The target is a bacterial CRM domain-containing protein: MATEKKVHKYSEVLTSEQKAKLKGLAHHLKPVVQVGSQGFSETVGKEIALALEKHELIKIQLPGNSDADAKKSQEKELNDILPVHSHLVGRIGRSVILYFEKEPGDAKITLKSL

The starting binder is an antibody Fv: VH: QVQLQHSGGGLEQPGGSLRISCAASGFSFDPFEFSWVRQAPGKGLQWVSTIEQFKEKAHYADSVRGRFTVSRDTSKNMVYLQMNSLRVEDTALYYCVKEGKRLDFWGQGTLVTVSS VL: DIQMTQSPATLSVSPGETVTLSCRASQSIESSLAWYRHKAGQAPMILVSGASVLASGAPARFSGSGYGTEFTLTITSLQSEDFAVYYCLQYYDFPYTFGQGTKVEVK

The site spans the target's helical stretches at Glu42 to Glu53 and Lys76 to Ile81, the adjoining segment from Leu82 to His87, and patches around Lys9 and Phe100. Binder residues carry H: for the heavy chain or L: for the light, and target residues have no prefix. Numbering is sequential along each chain. All structures and outcomes here are computed predictions, untested by experiment. Each step makes one or more swaps in the template, the best design so far.

Step 1 makes L:p.Gly50Asp in CDR-L2, where the glycine grazes Glu12. Once it is introduced, predicted binding becomes much weaker. The variant cannot be placed reliably, perhaps because the added carboxylate repels Glu12 or lacks room.

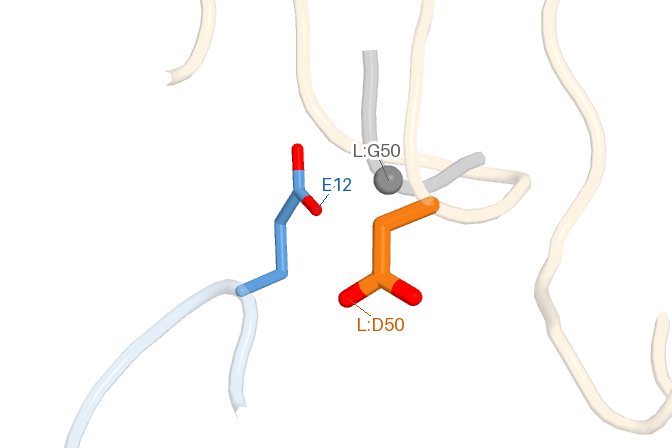
L:p.Gly50Asp beside Glu12, with the old residue gray, the new one orange and the target's residues blue. Here and below, any dashes link polar atoms that lie close in one sampled model; the text follows the consensus of the predictions, so the two can differ.

Step 2, H:p.Phe54Tyr, alters a CDR-H2 ring lying against Ala49, Glu53, Pro83 and Phe100. The variant's modelled binding underperforms the template's, with no dependable pose. Tyrosine adds only a hydroxyl, which may be costly to bury on this largely nonpolar patch.

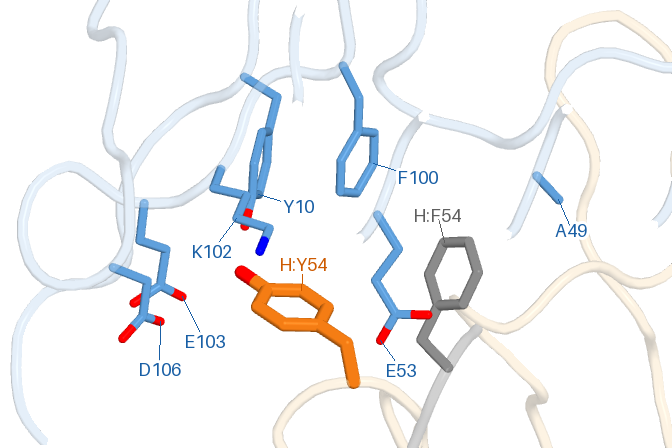
H:p.Phe54Tyr with Ala49, Glu53, Phe100 and nearby target residues.

Step 3 pairs H:p.Lys98Tyr with H:p.Arg102His in CDR-H3. The lysine has no lasting contact, and the arginine only brushes Asp80. Computationally, the variant binds less favorably than the template. Its placement is uncertain, and such sparse contacts do not explain the loss.

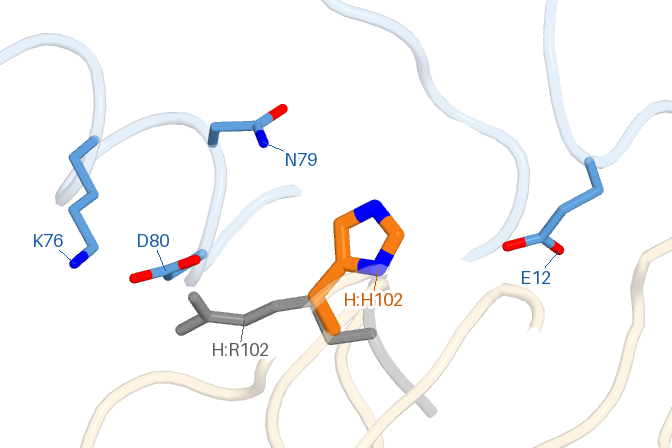
H:p.Arg102His with Glu12, Lys76, Asn79 and Asp80.

Step 4, H:p.Gln53Ser, shortens a CDR-H2 residue that hydrogen-bonds to the Val84 backbone and rests on Val84 and Phe100. With this swap, predicted binding weakens sharply, and no clear pose emerges. Serine probably cannot reach the same partners.

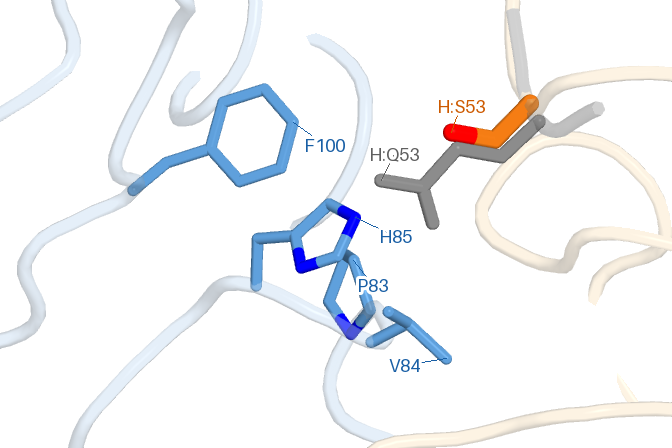
H:p.Gln53Ser with Pro83, Val84, His85 and Phe100.

Step 5 combines H:p.Gln53Ile, at that same glutamine, with H:p.Phe29Asp in CDR-H1, where the ring meets Gly45, Ile81, Leu82 and Pro83. Given both, expected binding drops steeply, leaving the geometry unresolved. Either a charge among nonpolar residues or the loss of glutamine's hydrogen bond could be responsible.

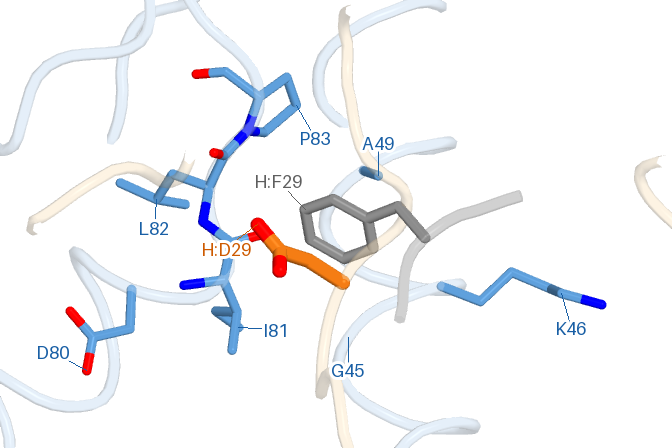
H:p.Phe29Asp overlaid on the template's pose, near Gly45, Ile81, Leu82 and Pro83.

Step 6 makes H:p.Gln53Asn, H:p.Phe54His, H:p.Gly100Phe and L:p.Ser49Leu. The first two positions share Phe100, the CDR-H3 glycine skims Leu82 and Val84, and the framework serine skims Glu12. Once these are introduced, the Fv becomes a far weaker binder in prediction, without a trustworthy pose. Disturbed CDR-H2 packing is plausible, but no swap is isolated.

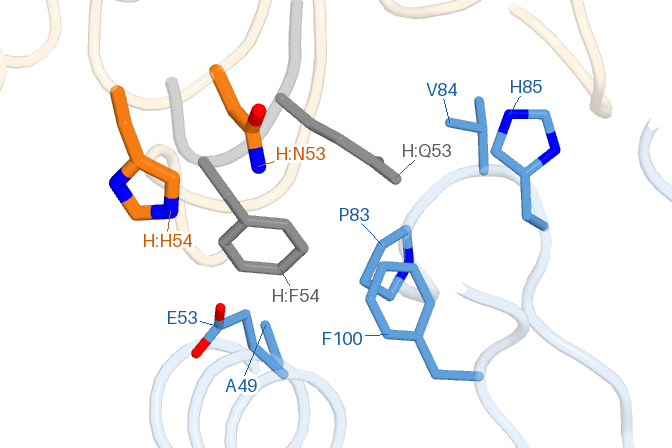
H:p.Phe54His and H:p.Gln53Asn overlaid on the template's pose, near Ala49, Glu53, Val84 and Phe100.

Step 7 makes H:p.Gly26Tyr in CDR-H1, where the glycine lightly touches Glu42. The variant's predicted binding outperforms that of the starting design, which it replaces as template. The tyrosine's own contact remains slight, but H:Ser28 now rests on Glu42, H:Leu103 meets Asp80, and L:Asp93 forms a salt bridge with Lys9. The benefit may be indirect, since replacing glycine restricts a loop's flexibility.

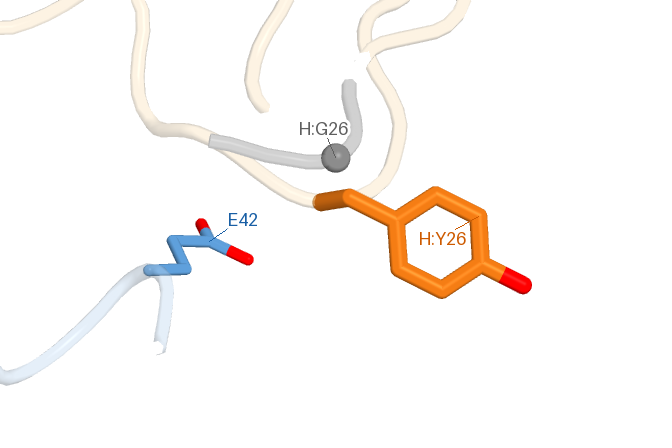
H:p.Gly26Tyr beside Glu42.

Step 8 joins H:p.Ser28His to H:p.Lys98Tyr. The serine lies against Glu42, while the lysine now grazes Asp80 and Ile81. Computationally, the variant binds far less favorably than the template and has no reliable placement. H:Tyr98 also appeared in step 3, which makes it suspect, though histidine could instead be crowding Glu42.

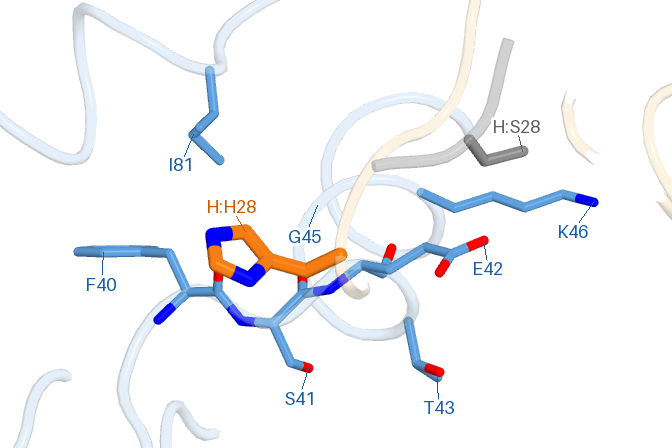
H:p.Ser28His overlaid on the template's pose, near Glu42, Gly45 and Lys46.

Step 9 makes H:p.Asp30Ile and L:p.Ser31Ala. The aspartate forms a salt bridge with Lys46, and the CDR-L1 serine brushes Glu12. With these swaps, modelled binding improves, and both enter the template. H:Ile30 lies against Lys46 and Leu50, while L:Ala31 stays marginal. Among other changes, H:Glu33 reaches Val84, H:Ser28 leaves Glu42, H:Pro31 leaves Leu50 and H:Phe54 leaves Pro83. Nonpolar contact with the helix may repay the lost salt bridge, although neither swap is tested alone.

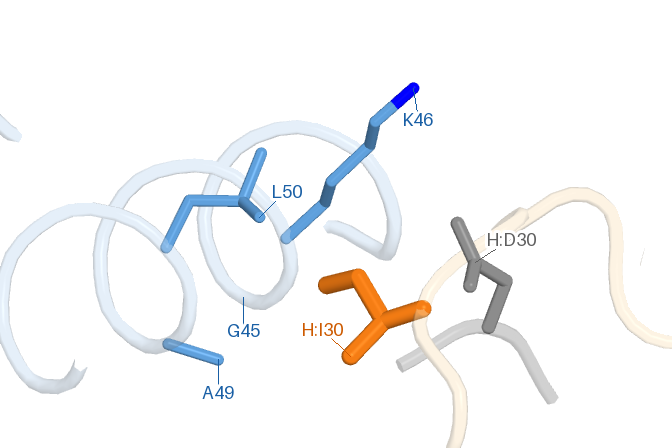
H:p.Asp30Ile with Gly45, Lys46, Ala49 and Leu50.

Step 10 makes L:p.Val53Ile and L:p.Asp93Glu. The CDR-L2 valine has no stable contact, and the CDR-L3 aspartate by now only skims Lys9. Given the pair, predicted binding rises, and both are kept. L:Glu93 lies along Lys9 and forms a salt bridge with it, whereas L:Ile53 gains no partner. Glutamate's longer reach is the likely, though unproven, explanation.

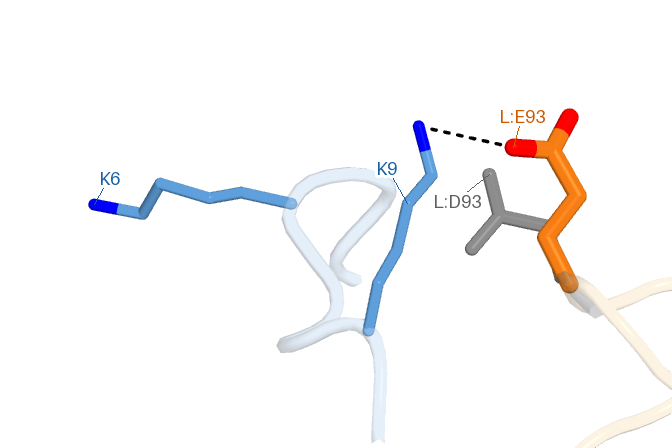
L:p.Asp93Glu with Lys6 and Lys9.

Step 11, H:p.Lys101Pro, changes a CDR-H3 residue that sits against Leu82 and Ser86, pairs backbone to backbone with Leu82, and hydrogen-bonds to the Ser86 backbone. Once proline is introduced, expected binding becomes much weaker. Of these contacts only the Leu82 packing survives. The pose shifts, and salt bridges from H:Lys55 to Asp106, H:Lys57 to Glu103 and H:Arg102 to Glu12 disappear. Proline has no hydrogen-bond donor in its backbone or side chain, which probably undoes this anchor.

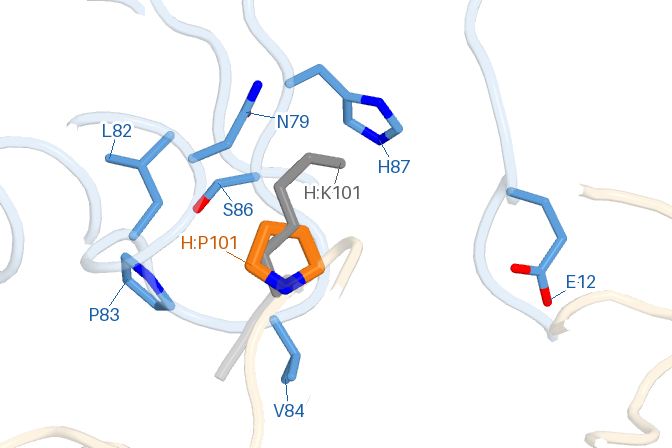
H:p.Lys101Pro with Asn79, Leu82, Val84 and Ser86.

Step 12, H:p.Phe54Leu, replaces the ring resting on Ala49, Glu53 and Phe100. The variant's computed binding falls far short of the template's, and its pose is undetermined. Taken with the tyrosine result, this suggests that the patch prefers a side chain both flat and nonpolar.

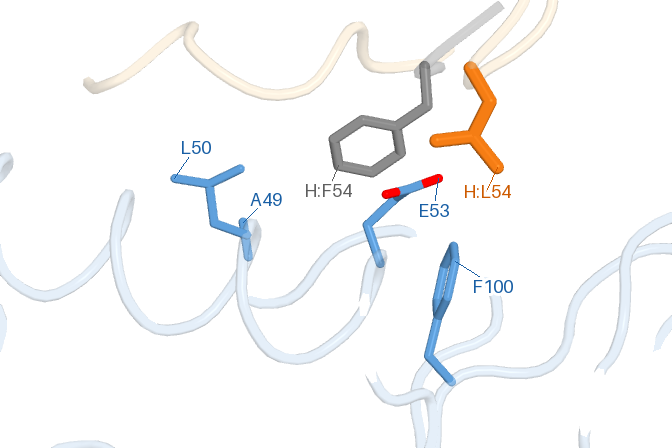
H:p.Phe54Leu with Ala49, Leu50, Glu53 and Phe100.

Step 13 makes H:p.Ser28Ala and H:p.Pro31Val in CDR-H1. The serine grazes Glu42 and Lys46, and the proline has no persistent contact. Computationally, the variant binds less favorably than the template. H:Ala28 touches Lys46 and hydrogen-bonds to Glu42 through its backbone, and H:Val31 meets Ala49 and Leu50. However, the pose moves and H:Ile30 loses Leu50, so the neighboring branched residues may compete for one surface.

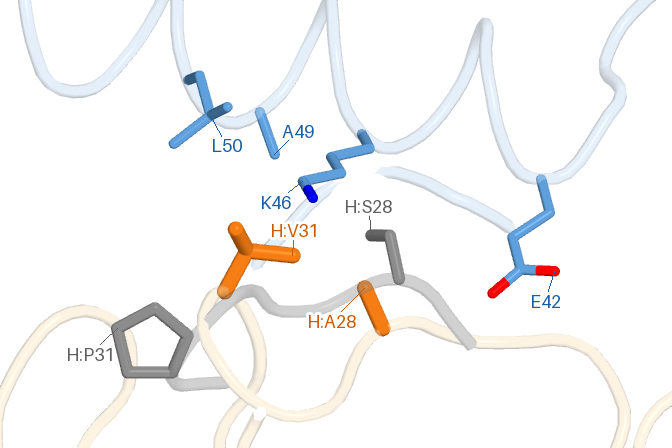
H:p.Ser28Ala and H:p.Pro31Val with Glu42, Lys46, Ala49 and Leu50.

Step 14 makes H:p.Lys55His and H:p.His59Val in CDR-H2. The lysine forms salt bridges with Glu103 and Asp106, while H:His59 has no steady partner. With these swaps, predicted binding weakens greatly, and no credible pose is found. Histidine is shorter than lysine and mostly neutral, so it probably serves this acidic patch poorly.

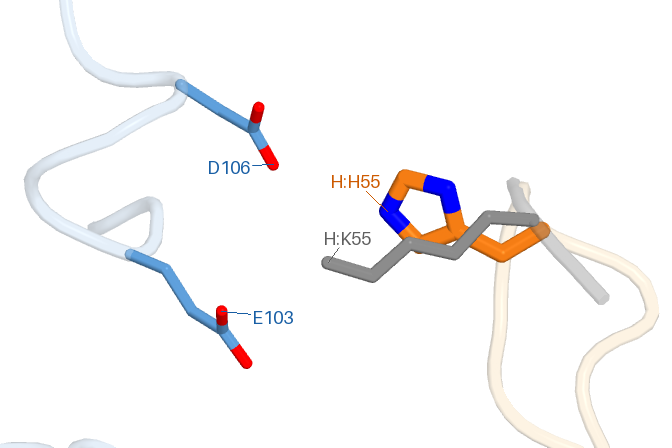
H:p.Lys55His with Glu103 and Asp106.

Step 15 combines H:p.Lys55Pro, at the same lysine, with L:p.Ser56Asp, at a CDR-L2 serine hydrogen-bonded to Asp80. Given both, modelled binding drops steeply, and the new contacts cannot be assigned. Losing a positive charge near Asp106 and adding a negative one near Asp80 could each contribute.

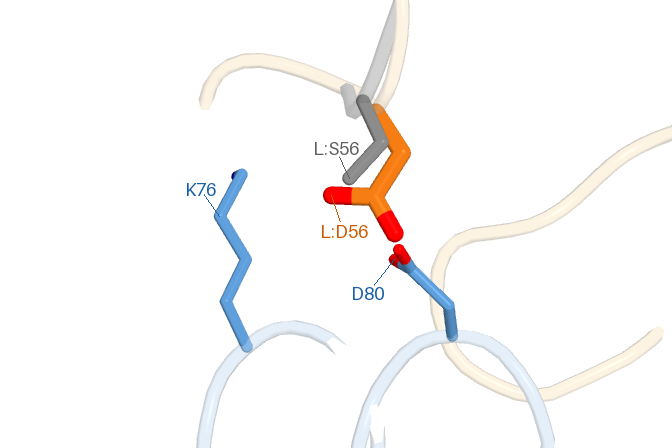
L:p.Ser56Asp overlaid on the template's pose, near Lys76 and Asp80.

Step 16 makes H:p.Ile30Asp, H:p.Pro31Val, H:p.Glu33Ala and H:p.Glu99Leu. The isoleucine contacts Lys46 and Leu50, the proline has no regular partner, H:Glu33 rests on Val84, and H:Glu99 just brushes it. Once these are introduced, the Fv becomes a tighter predicted binder and the new template. H:Asp30 restores the Lys46 salt bridge, and H:Val31 covers Lys46, Ala49 and Leu50. H:Ala33 makes no lasting contact, and H:Leu99 only grazes Val84. Elsewhere, H:Lys101 gains Asn79 and H:Gln53 loses its packing against Val84.

Comparison with step 13 suggests that valine works better beside aspartate, which leaves Leu50 free. Removing the glutamates near nonpolar Val84 may also help, and these effects cannot be separated.

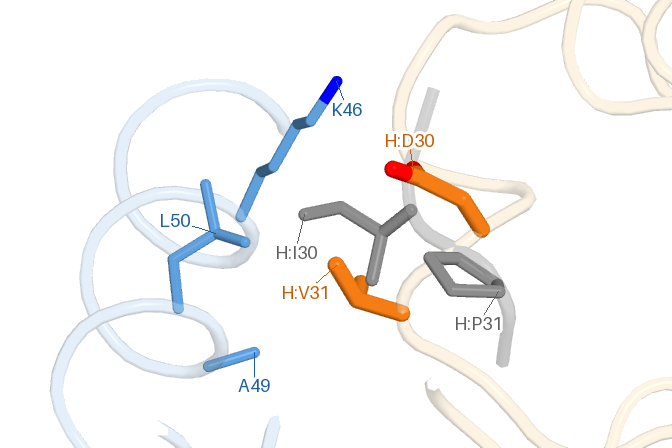
H:p.Ile30Asp and H:p.Pro31Val with Lys46, Ala49 and Leu50.

Step 17 makes H:p.Asp30Met, H:p.Val31Ile, H:p.Phe32Ile and H:p.Arg102Ser. The first two positions hold the helix contacts just described, the phenylalanine rests on Pro83, and the arginine pairs with Glu12 while touching Asn79. The variant's predicted binding greatly underperforms the template's. H:Met30 and H:Ile32 find no stable partners, H:Ile31 keeps only Leu50, and H:Ser102 skims Asn79 and Asp80. The combined loss of salt bridges and packing is the probable cause.

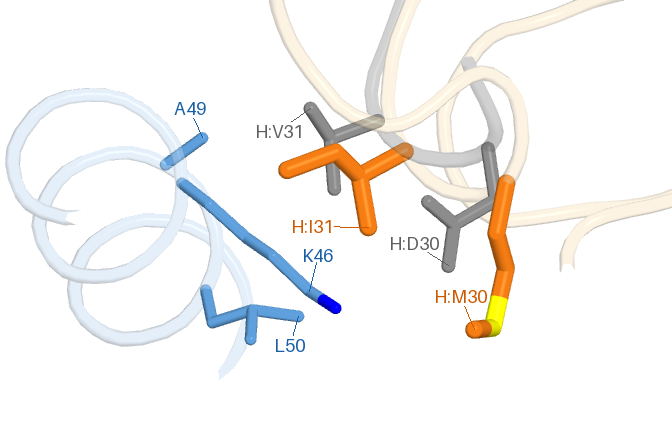
H:p.Val31Ile and H:p.Asp30Met with Lys46, Ala49 and Leu50.

The best design is the template from step 16, predicted to bind far better than the start: VH: QVQLQHSGGGLEQPGGSLRISCAASYFSFDVFAFSWVRQAPGKGLQWVSTIEQFKEKAHYADSVRGRFTVSRDTSKNMVYLQMNSLRVEDTALYYCVKLGKRLDFWGQGTLVTVSS VL: DIQMTQSPATLSVSPGETVTLSCRASQSIEASLAWYRHKAGQAPMILVSGASILASGAPARFSGSGYGTEFTLTITSLQSEDFAVYYCLQYYEFPYTFGQGTKVEVK

It carries H:p.Gly26Tyr, H:p.Pro31Val, H:p.Glu33Ala, H:p.Glu99Leu, L:p.Ser31Ala, L:p.Val53Ile and L:p.Asp93Glu.

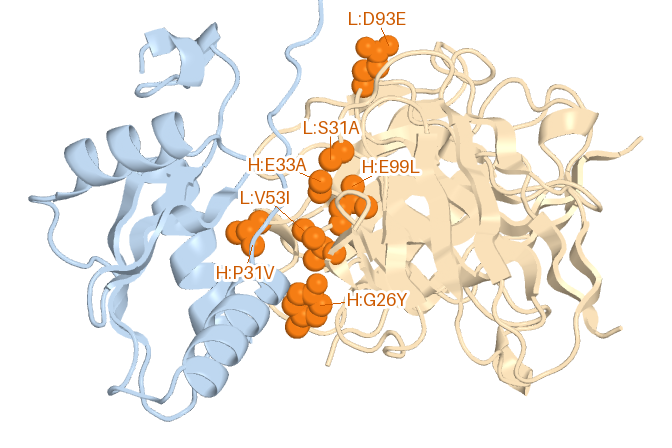
The whole final complex, with the target pale blue, the binder pale orange and side chains that differ from the start as orange spheres.

Against this target, the predictions favor nonpolar packing secured by hydrogen bonds to the target's backbone. That means phenylalanine at H:54 against Ala49 and Phe100, glutamine at H:53 reaching Val84, and lysine at H:101 engaging Leu82 and Ser86. In CDR-H1 they favor aspartate at H:30 for Lys46 alongside valine at H:31 for Ala49 and Leu50, with the rings at H:29 and H:32 retained. H:Tyr26 is the only gain traced to a single swap, despite its slight contact.

Around this center, the favored design matches charges: H:Lys55 and H:Lys57 face Asp106 and Glu103, H:Arg102 faces Glu12, and L:Glu93 faces Lys9. Single swaps argue against aspartate at L:50, serine at H:53, tyrosine or leucine at H:54, and proline at H:101. Combined swaps argue, less firmly, against tyrosine at H:98, an acid at H:29 or L:56, and removing the positive charge at H:55 or H:102.